A phenylalanine on a β-strand presents its ring at the target site on arachnid Transducin beta-like protein 2. A 71-residue minibinder rests its helix against this ring and pairs its third strand with a neighbouring target strand. All structures and effects here come from comparing computed models, not from measurement.

Target sequence: MLTVSKDGTWKLWDTNIEYTKGQEPYLLKTQNHGISSKCVCALSPDGRTVAIASVTASDVSFYSAITGDLQAELKEIHPDPIRCMLFSPDGQYLFVASGRHIRVFHNVPGFENIILGLEEAKRNAKNMSMRDRLQTQIEEAKAVLNTFGKNS

Starting binder: SDVLEEKMTITRTGEGLKLTLRLIVKASMSDLDILLYVMDRVNAFMPPNRPVSVVIERKGDKKVVDVEVFN

This is the structural model for those sequences.
């Protein structure tokens, strides 16, 4: 679960808890996003990518939920304030609503975060068959990522 | 299918290609499904990482969808 605080941070929580044992959600990650105004946020379906937006500046910041690092920013995406953001169900796109318009962006930081997760899984792989499968998935994800970098 | 009408125009400009797309869809088609359909159509013709702008307006039992993709 993703929350945004007035203290200028976003927080990621684990909400997979046993209520009958009195367990509470616990904090997985906290990161300072530095935005002093009201914000909107979205969490990717795989939980690896956080989008934070200032409603006053019409900018979107992408953070890795894995590392906590800022990965990318989209500047001045629309003159109207951002009303909401939503990731597509497969995580490929971020939809950003401003005024009457919906801007659609590819979730490029999401592919970077997928690669990070696959590389960690490969380092922990128990056999060569699993390592080979994971390496193929990494290469496929990198190929998609490269299509965004070669557009000029 | 929930897509009733579709008109796509692709124009060469001095800076590359411009795509516009107009859809008429059933009002029962969700905005999410509309956006996913739009992206499938746009990705077939345009390079990735181009800004896509979508306007969805409900007109009775239909929705009118206007799409622009810029260089």
């Amino acid at each position: 679960m993703l929350t945004v605080s007035k203290d200028g941070t976003w927080k990621l929580w684990d909400t997979n808890i046993e209520y009958t044992k009195g367990q509470e959600p616990y904090l997985l990650k906290t990161q300072n996003h530095g935005i002093s105004s009201k914000c909107v946020c979205a969490l990717s379906p795989d939980g690896r990518t956080v989008a934070i937006a200032s409603v006053t500046a019409s900018d979107v910041s992408f953070y890795s939920a894995i590392t906590g690092d800022l990965q990318a920013e989209l500047k001045e995406i629309h003159p109207d304030p951002i009303r909401c953001m939503l990731f597509s169900p497969d995580g490929q796109y971020l939809f950003v609503a401003s005024g009457r318009h919906i801007r659609v962006f590819h979730n490029v930081p999401g592919f970077e975060n997928i690669i990070l997760g696959l590389e960690e899984a490969k380092r922990n792989a128990k056999n060569m068959s699993m390592r080979d499968r994971l390496q193929t998935q990494i290469e496929e994800a990198k190929a998609v990522l490269n299509t965004f970098g070669k557009n000029s | 299918s929930d897509v009733l009408e579709e008109k796509m125009t692709i124009t060469r400009t001095g800076e590359g290609l411009k795509l516009t797309l107009r859809l008429i869809v059933k009002a029962s088609m969700s905005d999410l499904d509309i956006l996913l359909y739009v992206m499938d159509r746009v990705n077939a013709f345009m390079p990735p990482n181009r800004p896509v702008s979508v306007v969805i307006e409900r007109k009775g039992d239909k929705k009118v969808v206007d799409v622009e993709v810029f260089n």

The ring is target F95, and the neighbouring strand includes H101 to H106. Edited residues always belong to the binder, and the partners they touch to the target. Each variant is built on the running best, initially the starting design, and compared with it.

## Variant 1: T13S, N49D

Both edits fall in loops: T13 has no stable partner, and N49 rests against target N151. The pair is predicted to be neutral and is not kept. D49 only grazes F148, suggesting that the N151 contact is dispensable.

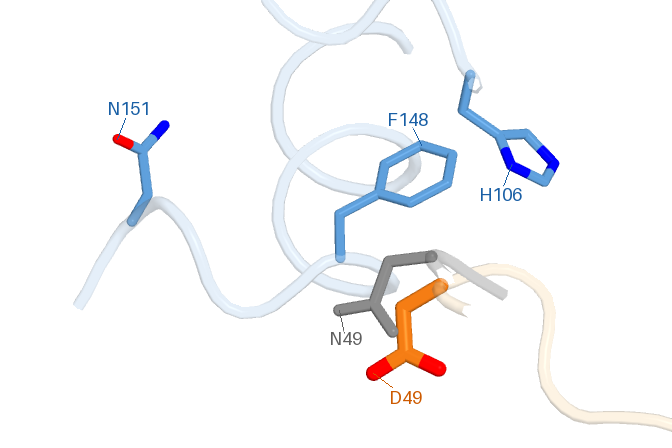
N49D near target H106, F148 and N151, with the old side chain gray, the new one orange and target residues blue. Dashes in these pictures mark polar contacts in a single prediction; the text follows the consensus of the predictions, so the two can differ.

## Variant 2: L35Y, P48L

Helix residue L35 sits against F95 and I102, while loop residue P48 meets T147 and F148. The modelled interaction gets weaker, and the binder cannot be placed reliably. Tyrosine may crowd the hydrophobic patch, or the loop may miss proline's rigidity.

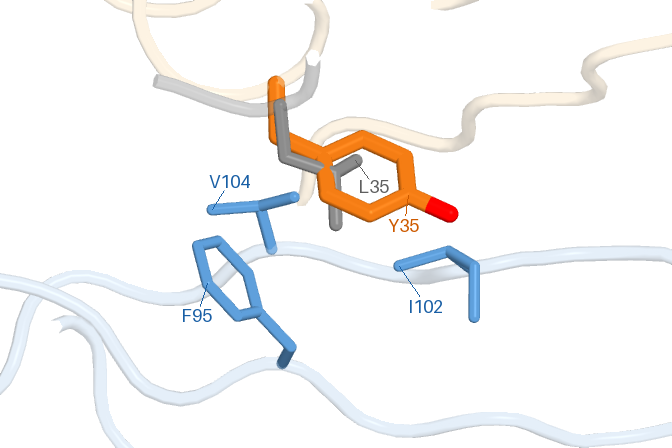
L35Y beside target F95, I102 and V104.

## Variant 3: L32V, M39N, V55P

In the helix, L32 touches P89 and F95, and M39 touches Y93 and V104; strand residue V55 meets R100 and H101. Predicted affinity is much lower, with no dependable arrangement to inspect. Asparagine brings polarity to a greasy surface and proline tends to disrupt strands, so several causes are plausible.

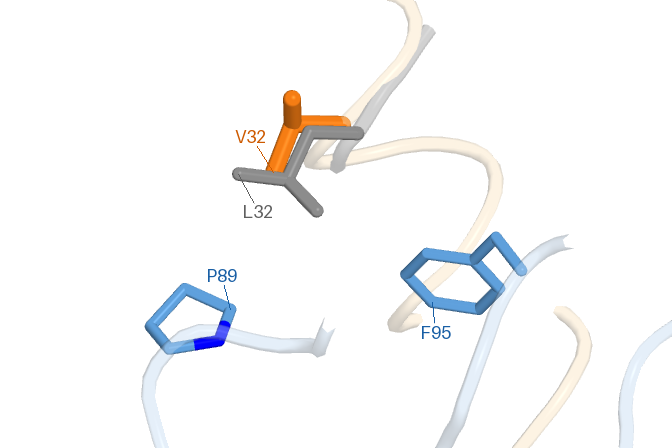
L32V overlaid on the earlier pose, with target P89 and F95.

## Variant 4: L36I, E57K

Helix residue L36 brushes S88, P89, Y93 and F95, and strand residue E57 forms a salt bridge with R100. These edits are predicted to impair binding severely. The new contacts are uncertain, but lysine may repel R100, and β-branched isoleucine generally suits helices less well than leucine.

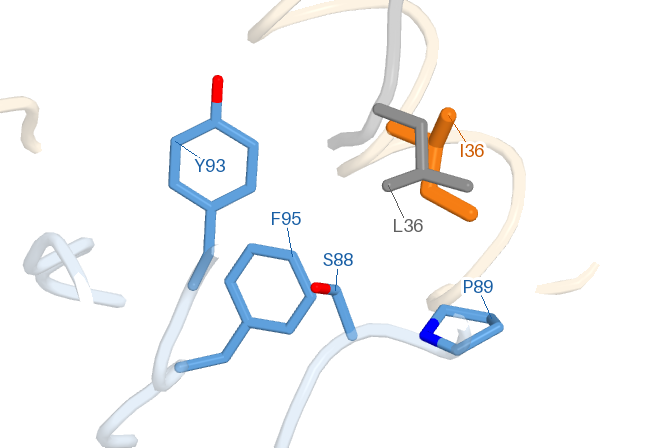
L36I beside target S88, P89, Y93 and F95.

## Variant 5: L35M, L36I, P48D

This variant alters both leucines of the adjacent pair facing F95, along with the proline against T147 and F148. It is predicted to be deleterious, and its placement is unclear. The helix stays hydrophobic, so side-chain shape or the loop's new charge may be responsible.

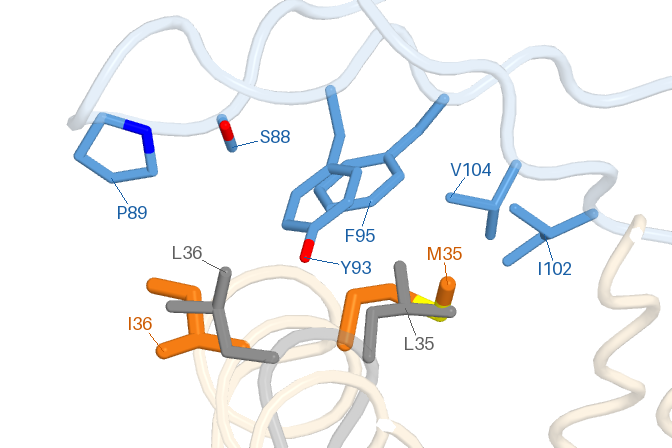
L35M and L36I near target Y93, F95 and I102.

## Variant 6: L32F, R50L

L32 lies against P89 and F95, whereas loop residue R50 only skims V104 and N151. Predicted affinity is lower. No trustworthy pose emerges, though one possibility is that phenylalanine fits poorly beside the target's ring.

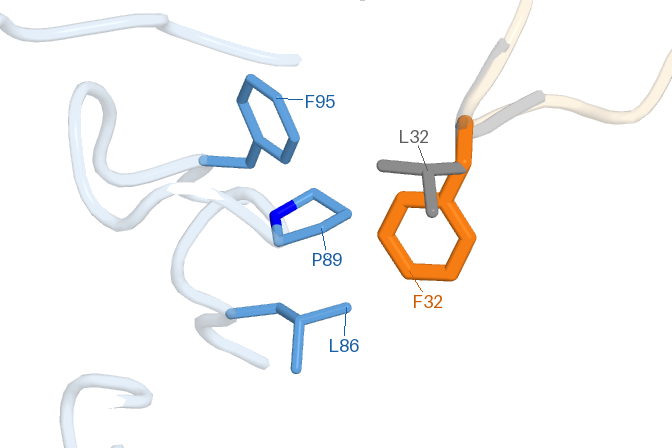
L32F with target L86, P89 and F95.

## Variant 7: N49L, V52Y, I56F

N49 meets N151; on the third strand, V52 leans on V104 and hydrogen-bonds to it backbone to backbone, while I56 grazes I102. The modelled interaction gets far weaker, leaving the contacts unresolved. Two added rings could obstruct the close approach that strand pairing needs.

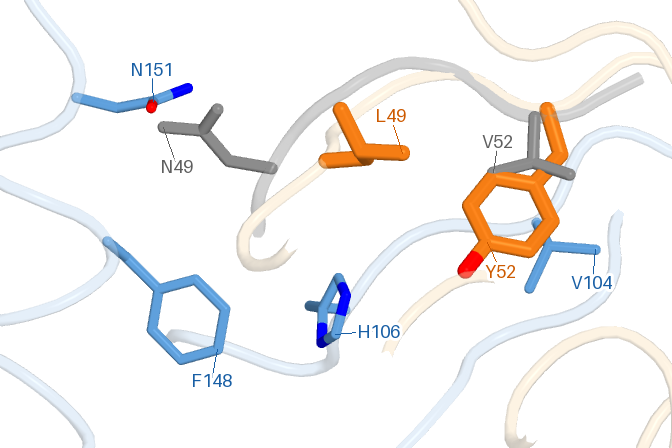
V52Y and N49L overlaid on the earlier pose, with target V104, H106, F148 and N151.

## Variant 8: L35I, M39F

Together, L35 and M39 cover target F95, I102, Y93 and V104. Replacing them is predicted to be strongly deleterious, and the binder finds no convincing position. Both replacements are hydrophobic, which suggests that this patch is also selective about shape.

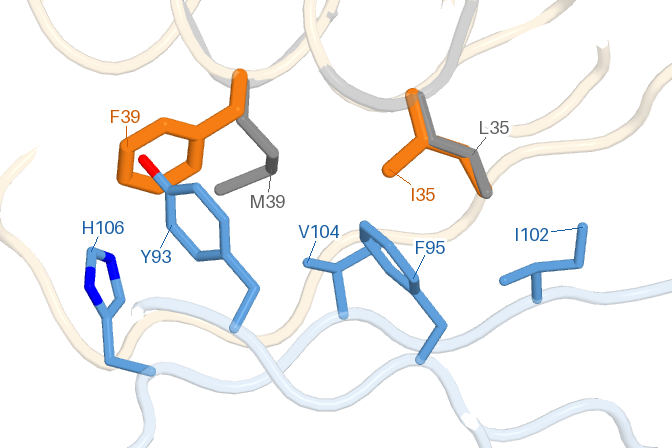
L35I and M39F superimposed on the earlier pose, near target Y93, F95, I102 and V104.

## Variant 9: L35W, N43F, V55E

L35 contacts F95 and I102, helix residue N43 hydrogen-bonds to Y93, and V55 touches R100 and H101. Predicted affinity falls sharply, and the geometry becomes uncertain. Tryptophan may be too bulky, and phenylalanine's side chain cannot replace the hydrogen bond.

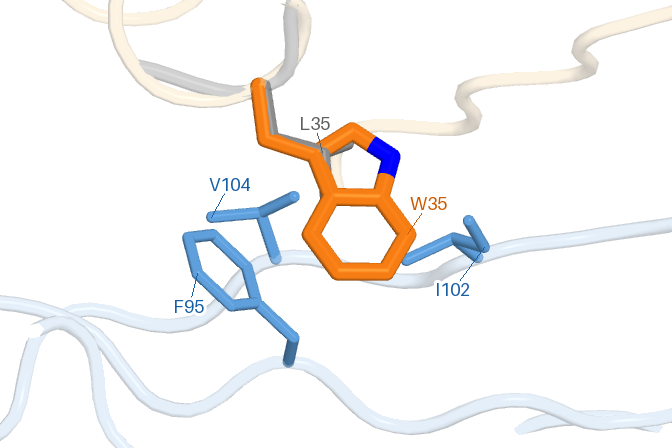
L35W overlaid on the earlier pose, with target F95, I102 and V104.

## Variant 10: L35E, I56V

Both original residues reach I102, I56 only lightly, and L35 also meets F95. The edits are predicted to impair binding greatly. Although no reliable complex results, the cost of burying glutamate's charge against nonpolar residues is a likely reason.

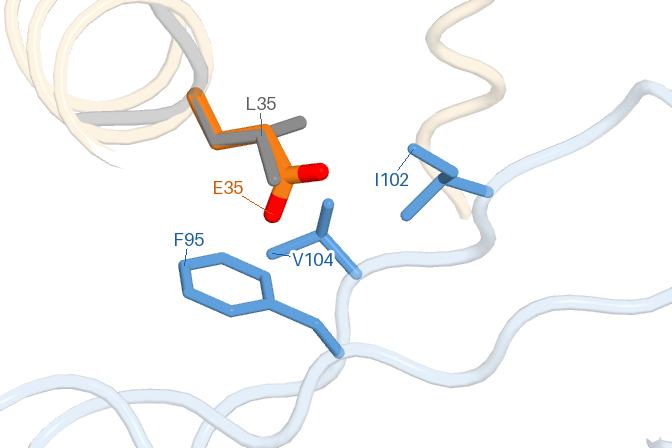
L35E superimposed on the earlier pose, near target F95, I102 and V104.

## Variant 11: L32P, N49G, E57W

L32 touches P89 and F95, N49 touches N151, and E57 pairs with R100. Predicted affinity is about unchanged, so the starting design remains the running best. P32 just brushes F95, G49 skims H106 and F148, and W57 has no lasting partner. The salt bridge thus appears expendable here, so its loss alone probably does not explain variant 4.

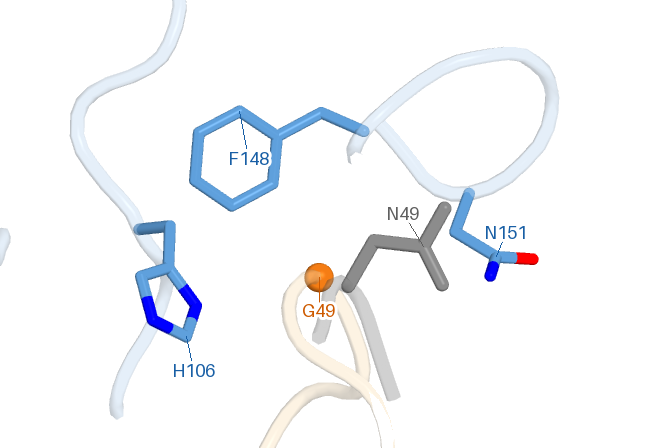
N49G near target H106, F148 and N151.

## Variant 12: L32F, R50S

Phenylalanine again replaces the leucine against P89 and F95, while serine replaces the arginine skimming V104 and N151. The modelled interaction weakens, with no clear docking position. This echoes variant 6, but both add F32 and remove R50, so either change could be the cause.

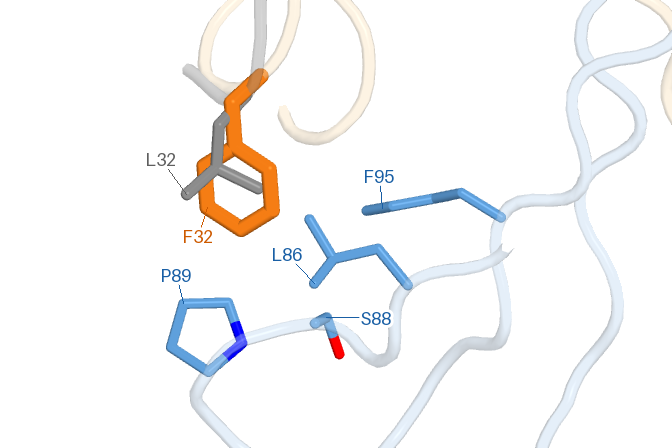
L32F beside target L86, S88, P89 and F95.

## Variant 13: L32W, N49Y, V55K

The old residues meet P89 and F95 from the helix, N151 from the loop, and R100 and H101 from the strand. This combination is predicted to be highly deleterious. Its contacts cannot be trusted, but tryptophan may crowd the helix interface, and lysine puts positive charge near R100.

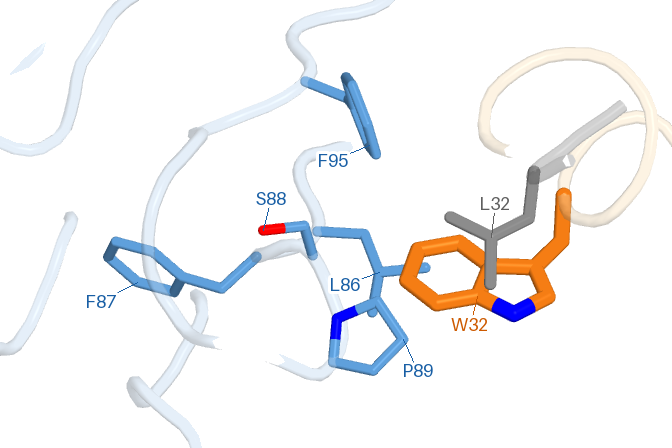
L32W near target L86, P89 and F95.

## Variant 14: L36M, N49D, E57D

L36 lightly touches the patch around F95, N49 meets N151, and E57 bridges to R100. The predicted effect is neutral, and the edits are dropped. M36 settles against S88, Y93 and F95, D49 grazes F148, and D57 keeps the bridge. Flexible methionine and a shorter acid seem tolerated, though closer packing brings no net gain.

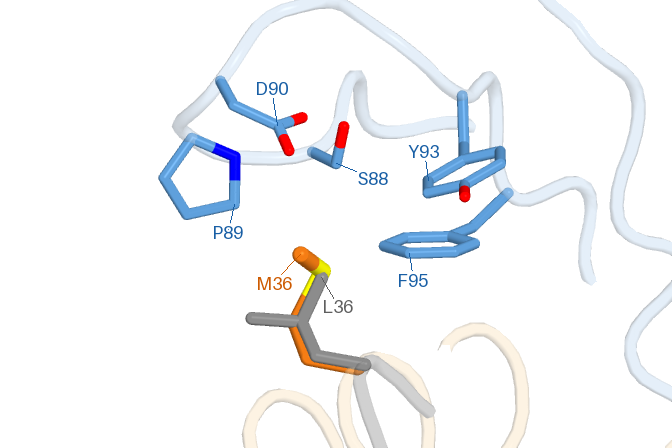
L36M beside target S88, Y93 and F95.

## Variant 15: L23V, A44P

Neither L23, on the second strand, nor A44, in the helix, has a stable target contact. The modelled interaction gets much stronger, making this the running best.

Neither new residue engages the target, but binder M46 now rests on target H106, and binder P51 on target R103. Proline restricts the backbone and may redirect the following loop, while valine may adjust internal packing. The gain appears indirect and cannot be assigned to either edit alone.

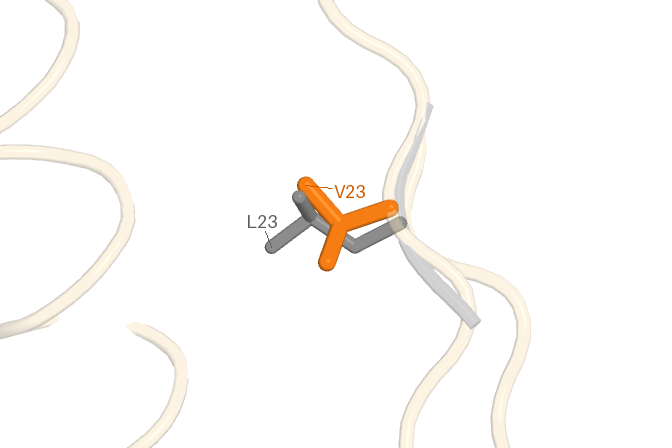
L23V, with no target residue close enough to draw.

## Variant 16: V3I, R12Q, S53D

V3 in a loop and R12 on the first strand lack steady partners; S53 on the third strand lies against R103. The edits are predicted to improve binding, and all are carried forward. D53 forms a salt bridge with R103 and a hydrogen bond with H101, nestling against both. Matching this basic surface with an acid is the likeliest explanation, although S53D is not tested alone.

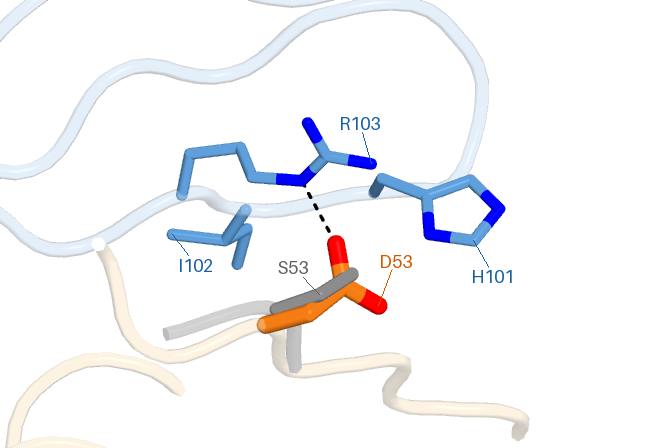
S53D with target H101, I102 and R103.

## Variant 17: Y37R, N49D, V54I

Helix residue Y37 has no regular partner, N49 now only grazes F148, and V54 shares a backbone hydrogen bond with I102. Predicted affinity is higher, and this becomes the running best. I54 keeps that bond and reaches V104, while R37 and D49 make no lasting contact. Isoleucine suits strands, and its extra carbon may fill a gap, though the other edits could contribute.

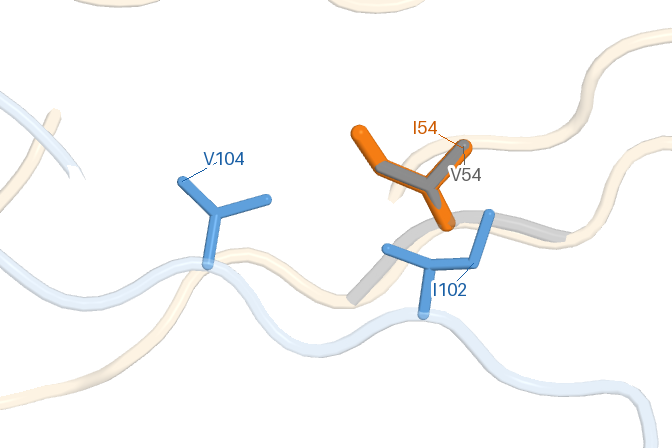
V54I beside target I102 and V104.

## Variant 18: P51I, V55T, I56K

Loop residue P51 rests on R103 and F105, V55 meets H101, and I56 brushes I102. The modelled interaction gets much weaker. I51 retains only F105, T55 still meets H101, and K56 disengages. Binder E57 loses its bridge to R100, although binder M39 and V52 gain packing on F95 and V104, respectively. A looser loop or lysine's charge beside E57 may outweigh those gains.

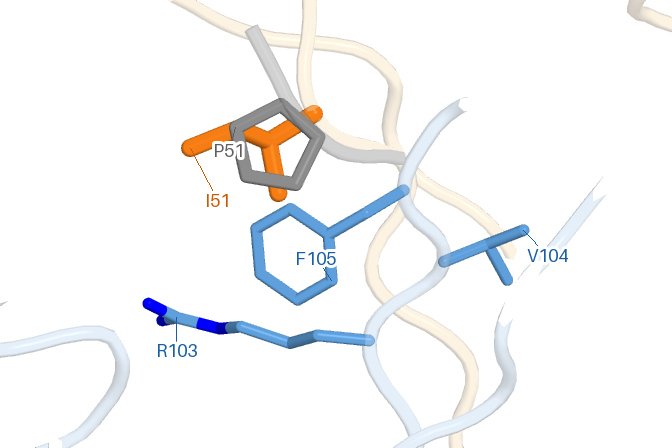
P51I with target R103, V104 and F105.

## Variant 19: P51D, E57D

P51 lies against R103 and F105, and E57 pairs with R100. The edits are predicted to be deleterious and are not kept. D57 preserves the bridge and binder M39 and V52 again gain packing, but D51 only skims F105, and binder M46 loses that ring. Since E57D is tolerated in variant 14, losing proline is the likelier cause.

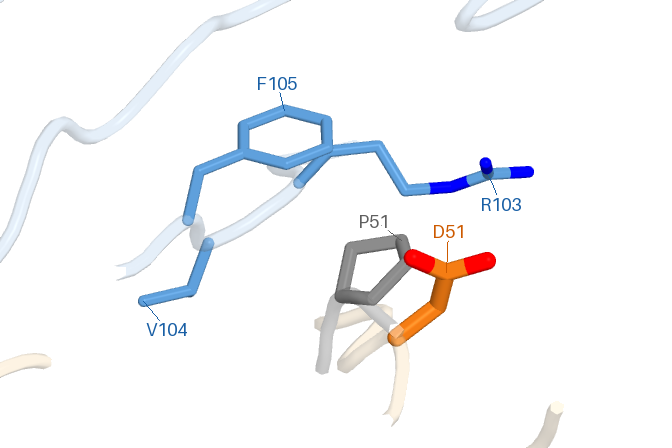
P51D with target R103, V104 and F105.

## The resulting design

Variant 17 is the overall best, carrying V3I, R12Q, L23V, Y37R, A44P, N49D, S53D and V54I. Its interface is modelled with confidence, and its predicted affinity is far higher than the starting design's.

Final binder: SDILEEKMTITQTGEGLKLTLRVIVKASMSDLDILLRVMDRVNPFMPPDRPVDIVIERKGDKKVVDVEVFN

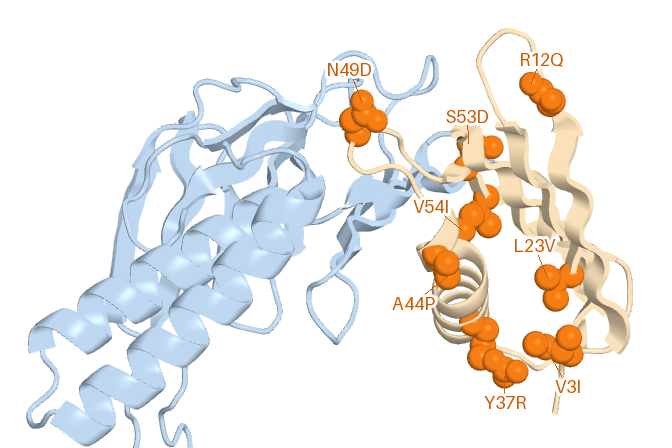
The final complex, with the target pale blue, the binder pale orange and side chains that differ from the start as orange spheres.

## What this target wants

The predictions favor a binder strand whose V52 and I54 backbones pair with target V104 and I102. Along it, V55 meets H101, and acids at 53 and 57 face R103 and R100, though the latter bridge seems optional in the starting design.

On the helix, they favor nonaromatic hydrophobic residues, L35, L36 and M39, over the patch around target F95, with N43 hydrogen-bonding to Y93. In the loop after P44, M46 and P51 cover F105, P47 makes a backbone hydrogen bond to H106, and P48 meets F148.

Variants that replace L35 or P51, put rings at 32, 39 or 52, or add lysine at 55 to 57 all have lower predicted affinity. These changes are best avoided, with the caution that each is tested only alongside other edits.